Substitutions in a minibinder against a Mucilaginibacter DUF5615 protein

A tyrosine, the only aromatic residue of the binding site, sat in a loop of the target, a DUF5615 domain-containing protein from Mucilaginibacter. The site also took in a helix and an exposed strand edge. All structures and effects described here came from computation, and none was measured in an experiment.

Target sequence: MKFLIDAQISPLLCDILKQKGYDTKHVRELMIGTLTSDSIIMDSADQENRVMITKDYDFYYAHFMYKKPSKLLLITLGNTKNRILFDSIRDNIALIESLFENYDFLELNSEGVVIREI

Starting binder, a minibinder of 91 residues: MVTFEESPDGGVITVWIEAAADEALAQISAIARELRRRLRRRPPDRRVEVVLRLRTPDGRSLPLQIEASAERLAEIVEPLLEILVEAVARQ

A model of the two together, with the target as the first chain:
Amino acid sequence: MKFLIDAQISPLLCDILKQKGYDTKHVRELMIGTLTSDSIIMDSADQENRVMITKDYDFYYAHFMYKKPSKLLLITLGNTKNRILFDSIRDNIALIESLFENYDFLELNSEGVVIREI
Amino acid sequence: MVTFEESPDGGVITVWIEAAADEALAQISAIARELRRRLRRRPPDRRVEVVLRLRTPDGRSLPLQIEASAERLAEIVEPLLEILVEAVARQ
């Protein structure tokens, strides 16, 4: 499974996911300096079949309205320490991977992984 | 050990599964059957949250929250239980 990590999330999450065997990129690796449009980020994720990981609800709204990015993990842990996010990802990544076989959107909050169906 | 808890308004059903992965795997059908029985007491379009909490003897805990209509939850809870238990086994 492949991931693209949004700019607002520490690049150290990429290292954690790589150590677990996941092909992971951070948005800063797109080499467009500090200005990378949301459309370019989402196109890169979809072209490479990456699940996008973000805290930004704008990507959720794009996924809901346009199915772009096609697969999204939304982090809703709030303003927590990076260690709490990293621990939560470590604990849940096997479940997250299995769920993305049949789902396109997952949320990760303080209680764990969430599936929301309309 | 498997325990079912319902919120006072019936909007949340929590399943506490305290078992090793192989014990939980053996119980999936029974857990899903009881969940479906509880879900079917509600109107089919009622929005319900099911919280699955698996805790292993070594202290790992892997919760999964599902929000959907009661009818949809009754359809999907068994395969989601399988995914949850298998994910814990892979940890």

In the starting model, the binder's fourth strand paired with the target's strand, the backbones of binder Q65 and E67 hydrogen bonding to target V113, I115 and E117. Binder L64 and I66, along with L80, I83, L84 and A87 from its second helix, covered a hydrophobic patch formed by target L95, L99, V113, I115 and the tyrosine, Y103. Salt bridges at the rim joined binder R53 to target E111, binder E67 to target R116 and binder R72 to target E117. Each trial altered the current lead, initially this design, and was judged against it.

The first trial, A68S, was expected to bind about as well as the starting design. The binder's alanine, on the fourth strand, had only grazed target E117, whereas serine hydrogen bonded to it. A bond at the rim competes with water, which may be why it added nothing.

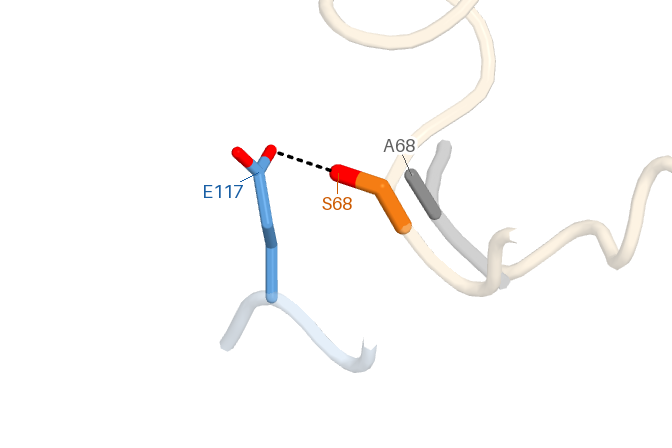
A68S near target E117, with the old side chain in gray, the new one in orange and the target's residues in blue. These views use one predicted model apiece and draw its polar contacts as dashes; a bond that most other predictions lack is treated as absent in the text.

L64Y was expected to be a much weaker binder. The leucine had reached from the fourth strand to target L95, V113 and I115, and with tyrosine the complex could not be modelled reliably. The larger ring, with its polar hydroxyl, probably did not fit this hydrophobic space.

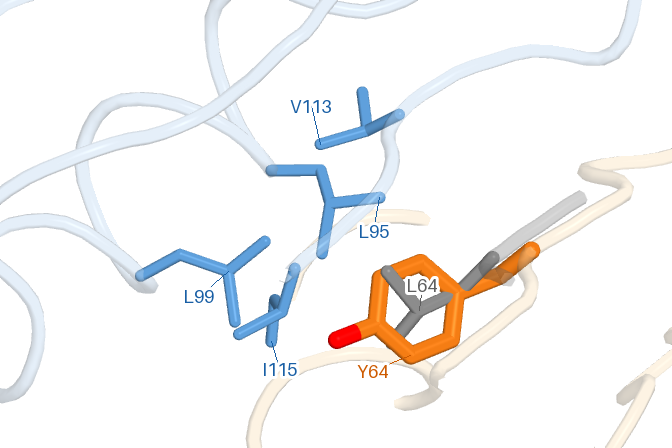
L64Y with target L95, L99, V113 and I115.

E71R, in the second helix, left predicted binding essentially unchanged. Neither side chain made lasting contact with the target, so the reversed charge had little to act on. Binder R90 lost its hydrogen bond to target S98, at no evident cost.

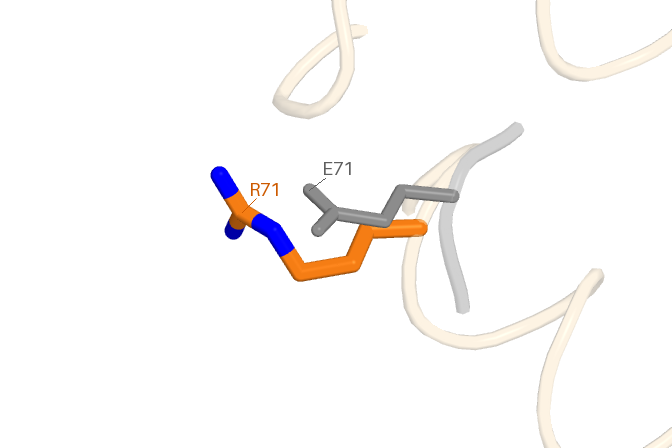
E71R, with no target residue close enough to be drawn.

L64E+I76Q was expected to bind far more weakly. Binder L64 had sat in the hydrophobic patch, while I76, in the second helix, had only brushed target Y103 and E117. The variant had no dependable placement. Burying a carboxylate among nonpolar groups was the likely problem, although I76Q could have contributed.

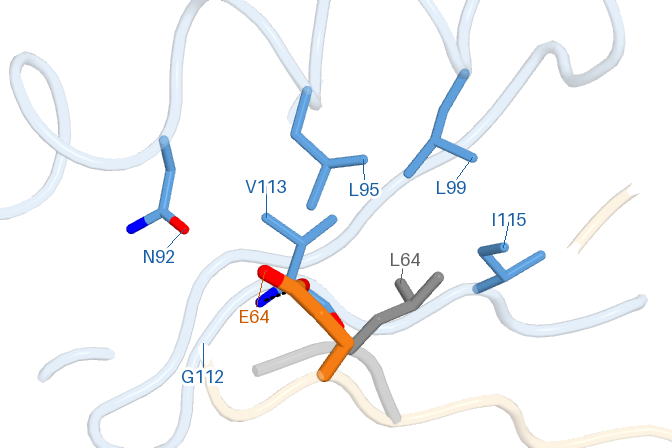
L64E with target N92, L95, L99, G112, V113 and I115.

A much weaker binder was also expected from E67H+L80F. Histidine kept the strand's backbone bonds to target I115 and E117 and lay against R116, but gave up the salt bridge. In the helix, phenylalanine retained the leucine's contacts with target Y103 and I115 and reached L99 too. This trial alone could not separate a lost charge pair from possible crowding.

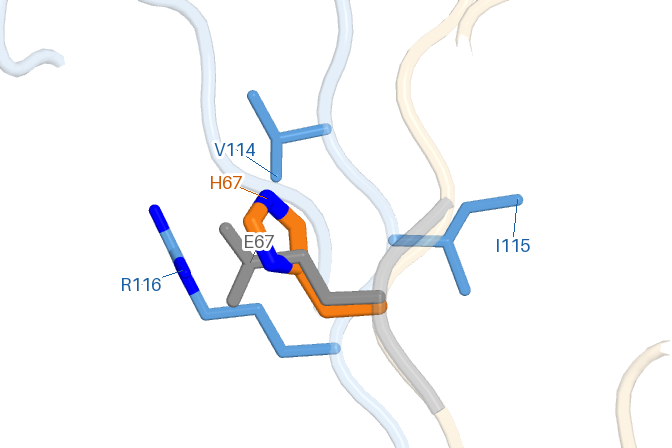
E67H with target V114, I115 and R116.

With R53H, on the third strand, the expected binding stayed about the same. Arginine had formed a salt bridge with target E111, and histidine made no consistent contact. That peripheral charge pair apparently contributed little.

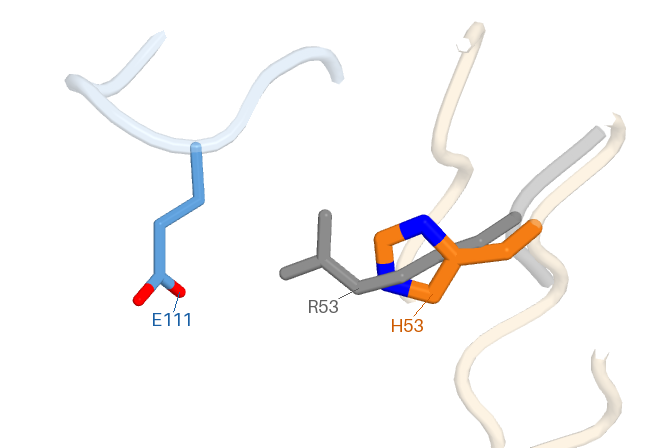
R53H with target E111.

Q65I+A87L was expected to be a stronger binder, and became the current lead. Isoleucine gave up the glutamine's hydrogen bond to target N109 but kept the strand pairing and the V114 contact, and also touched E111 and G112. In the helix, leucine extended the alanine's contact with target L95 to A94. Binder L62 lost touch with target N92, and binder R90 its bond to target S98. Added nonpolar coverage and isoleucine's preference for strands were plausible reasons, but neither substitution was tested alone.

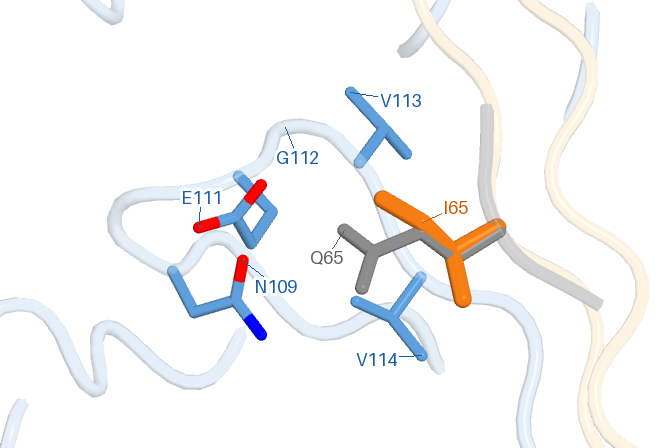
Q65I with target N109, E111, G112, V113 and V114.

E67Y+L87N was expected to perform much like the current lead. Tyrosine preserved the backbone pairing and rested against target R116 without the salt bridge. Asparagine stayed against target A94 and L95 while hydrogen bonding to S98 and the L95 backbone, and binder R47 gained contact and a hydrogen bond with target I118. Gains and losses may have cancelled.

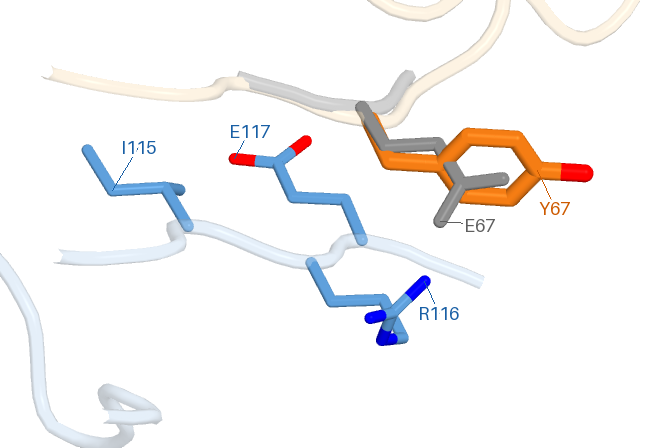
E67Y with target I115, R116 and E117.

L62Q+R72P likewise made little difference to predicted binding. Glutamine, on the fourth strand, kept the leucine's contact with target L95 and added a hydrogen bond to N92. Proline, in the second helix, abandoned the arginine's contact and salt bridge with target E117, while binder A68 settled against that glutamate.

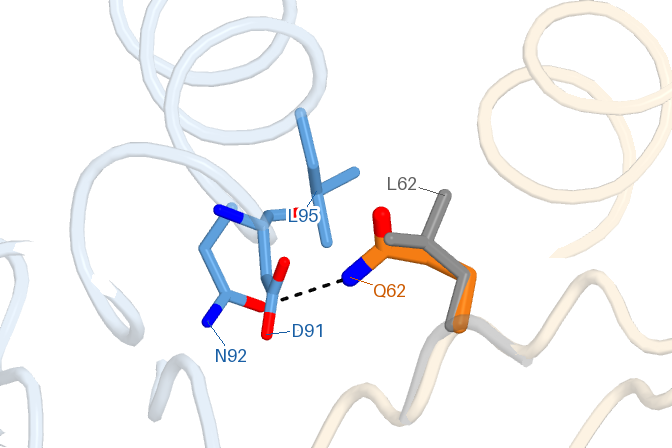
L62Q with target D91, N92 and L95.

I65V+I66K was expected to be a far weaker binder. Binder I65 had paired with the target's strand and I66 had lain against target I115, but the variant could not be placed with any certainty. Valine was a conservative replacement, so the lysine's charge on the hydrophobic face was the likelier cause, though this remained an inference.

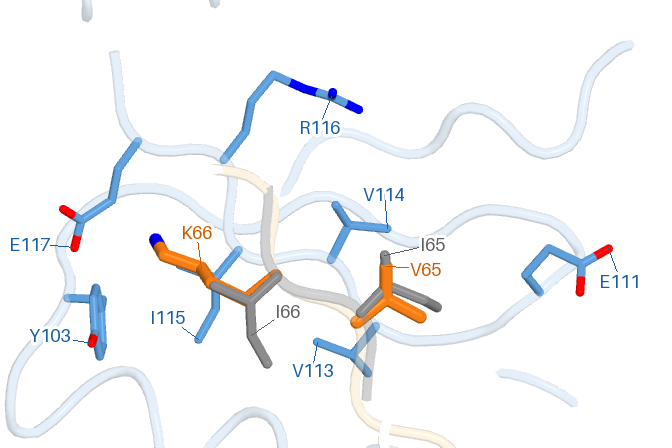
I65V+I66K laid onto the earlier design's pose, with target Y103, E111, V113, V114, I115, R116 and E117.

R72P on its own was expected to be a weaker binder. Again the contact and salt bridge with target E117 disappeared, and proline can also distort a helix. Since the same substitution had been neutral alongside L62Q, the glutamine may have offset the loss there.

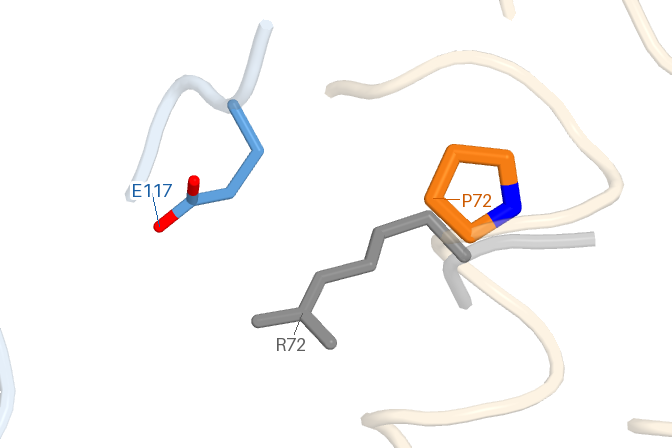
R72P with target E117.

For P63W+A68H, the prediction was a much weaker binder. Binder P63, on the fourth strand, had only skimmed target L95, E111, G112 and V113; tryptophan lay against E111 and made a backbone hydrogen bond with V113. Histidine pressed against target E117, which lost its contact and salt bridge with binder R72 and its backbone bond to binder R47. The histidine may have displaced these partners, but the tryptophan's bulk could not be excluded.

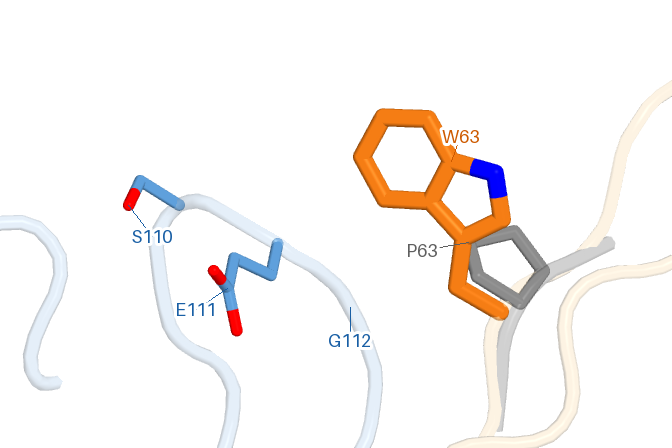
P63W with target S110, E111 and G112.

I65M was expected to be neither a stronger nor a weaker binder. Methionine reproduced the isoleucine's contacts with target E111, G112 and V114 and its backbone bonds to V113 and I115, suggesting that a branched side chain was unnecessary here.

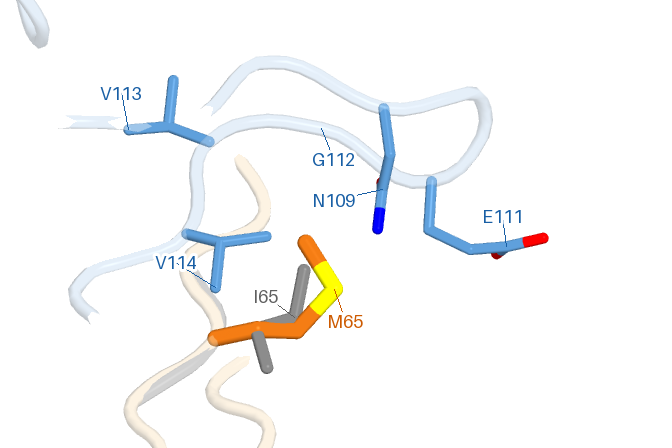
I65M with target N109, E111, G112, V113 and V114.

I65L was also on a par with the current lead in predicted binding. Leucine made the same contacts and backbone bonds as isoleucine. This face of the strand seemed to accept medium-sized nonpolar side chains of various shapes.

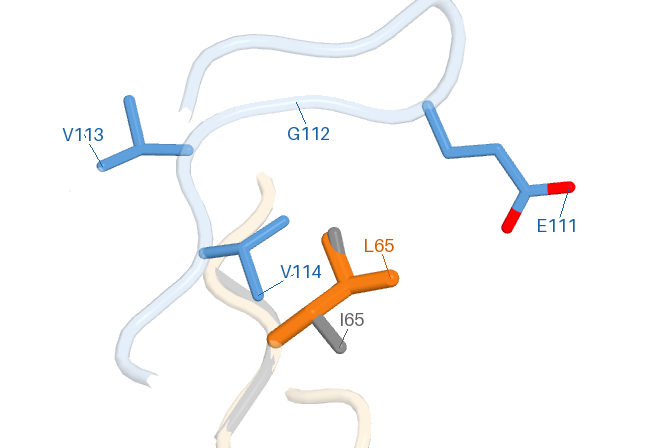
I65L with target E111, G112, V113 and V114.

R72Y was expected to yield a weaker binder. Tyrosine still touched target E117 and hydrogen bonded to target Y103, but the salt bridge was gone, as was binder L80's contact with Y103. Both replacements of R72 removed its positive charge, which pointed to the pairing with E117 as worth keeping.

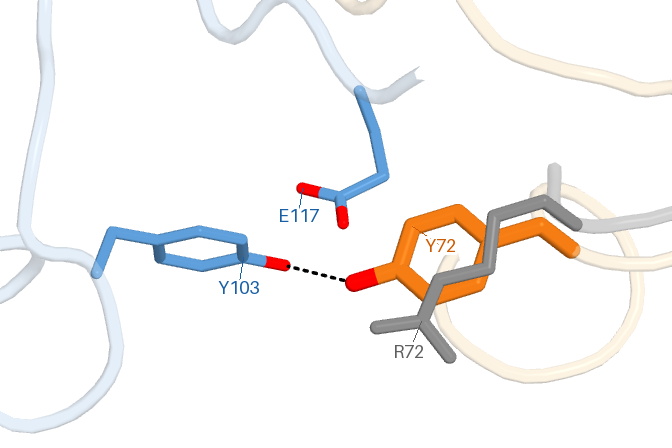
R72Y with target Y103 and E117.

L80F alone was expected to be a much weaker binder. As before, phenylalanine added target L99 to the leucine's contacts with Y103 and I115, and the salt bridge between binder E67 and target R116 broke. The extra contact hid what was perhaps an overfilled interface. This substitution could have accounted for the earlier E67H+L80F result, leaving the effect of E67H unknown.

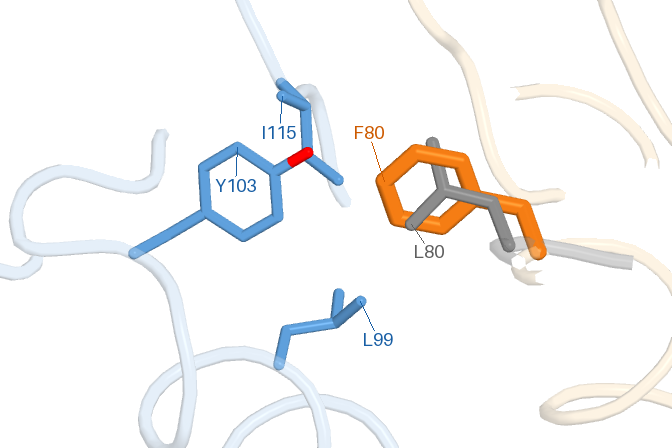
L80F with target L99, Y103 and I115.

A68S, now on the lead carrying Q65I+A87L, again left expected binding about level. Serine once more turned a glancing contact with target E117 into a hydrogen bond, with no clear benefit in either background.

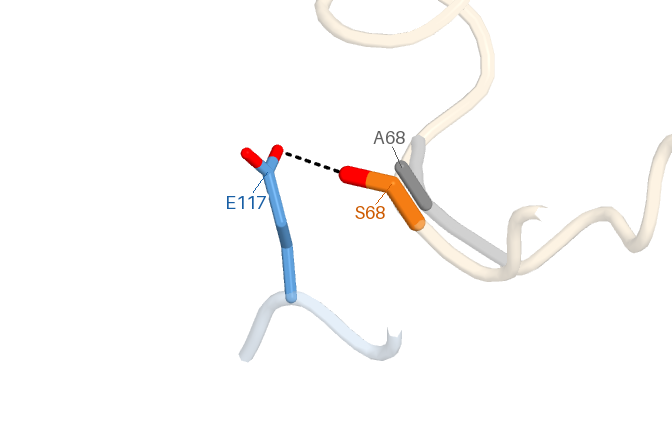
A68S with target E117.

L64I+I66L was expected to bind much more weakly. Isoleucine at 64 kept target L95 but lost V113 and I115, while leucine at 66 still met I115. Binder A68 gained contact with target E117, and binder L87 shifted from target A94 to S98. Both substitutions preserved size and hydrophobicity, so shape probably mattered, and the lost contacts cast more suspicion on position 64 without proving it responsible.

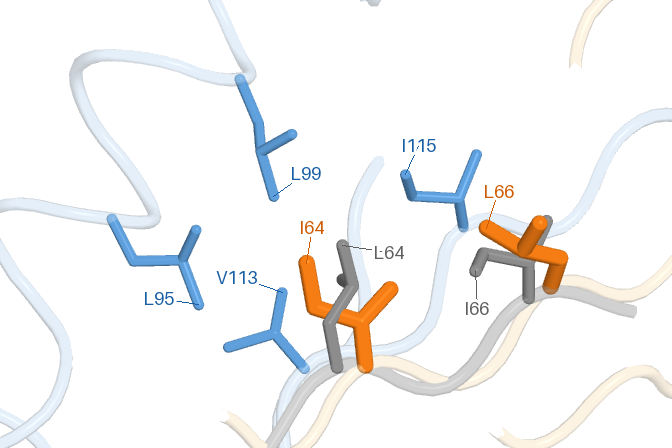
L64I+I66L with target L95, L99, V113 and I115.

P63V was expected to be a stronger binder, and replaced the current lead. Where proline had made only faint contacts, valine lay against target E111 and formed a backbone hydrogen bond with V113, although binder I65 lost touch with E111 and G112. Valine supplies the backbone NH that proline lacks and suits strands, so it probably extended the pairing. Tryptophan had made the same contacts in a much poorer variant, so that bond evidently could not outweigh either its bulk or the accompanying A68H.

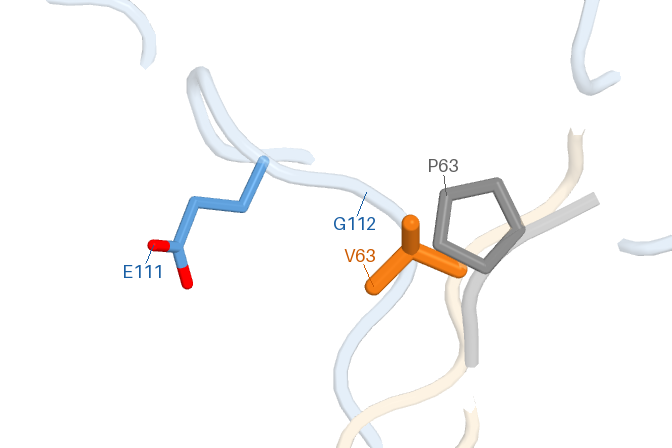
P63V with target E111 and G112.

The best design overall carried P63V+Q65I+A87L. It was expected to be a stronger binder than the starting design, and its interface was predicted with confidence.

Final binder sequence: MVTFEESPDGGVITVWIEAAADEALAQISAIARELRRRLRRRPPDRRVEVVLRLRTPDGRSLVLIIEASAERLAEIVEPLLEILVELVARQ

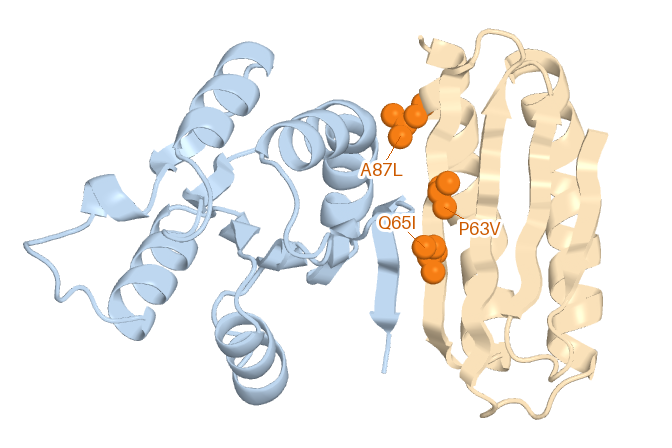
The whole final complex, with the target in pale blue, the binder in pale orange and the side chains that differ from the start as orange spheres.

For this target, the predictions favored a binder strand whose positions 63, 65 and 67 paired through the backbone with target V113, I115 and E117. Valine was preferred to proline at 63, and isoleucine, leucine or methionine served equally at 65. Over the hydrophobic patch of target L95, L99, Y103, V113 and I115, they favored closely fitting aliphatic side chains: binder L64, I66 and L80, supported by I83 and L84, which were never varied. Leucine at 87 covered target A94 and L95, though it was not shown to be essential.

At the rim, the predictions favored keeping binder R72 opposite target E117. Binder positions 53 and 71 tolerated the changes tried, serine could replace alanine at 68, and tyrosine at 67 and glutamine at 62 appeared only in neutral pairs. The changes to avoid were aromatic rings at 64 or 80 and, on the less certain evidence of paired substitutions, charges or altered branching at 64 and 66, and bulky residues at 63 and 68 together.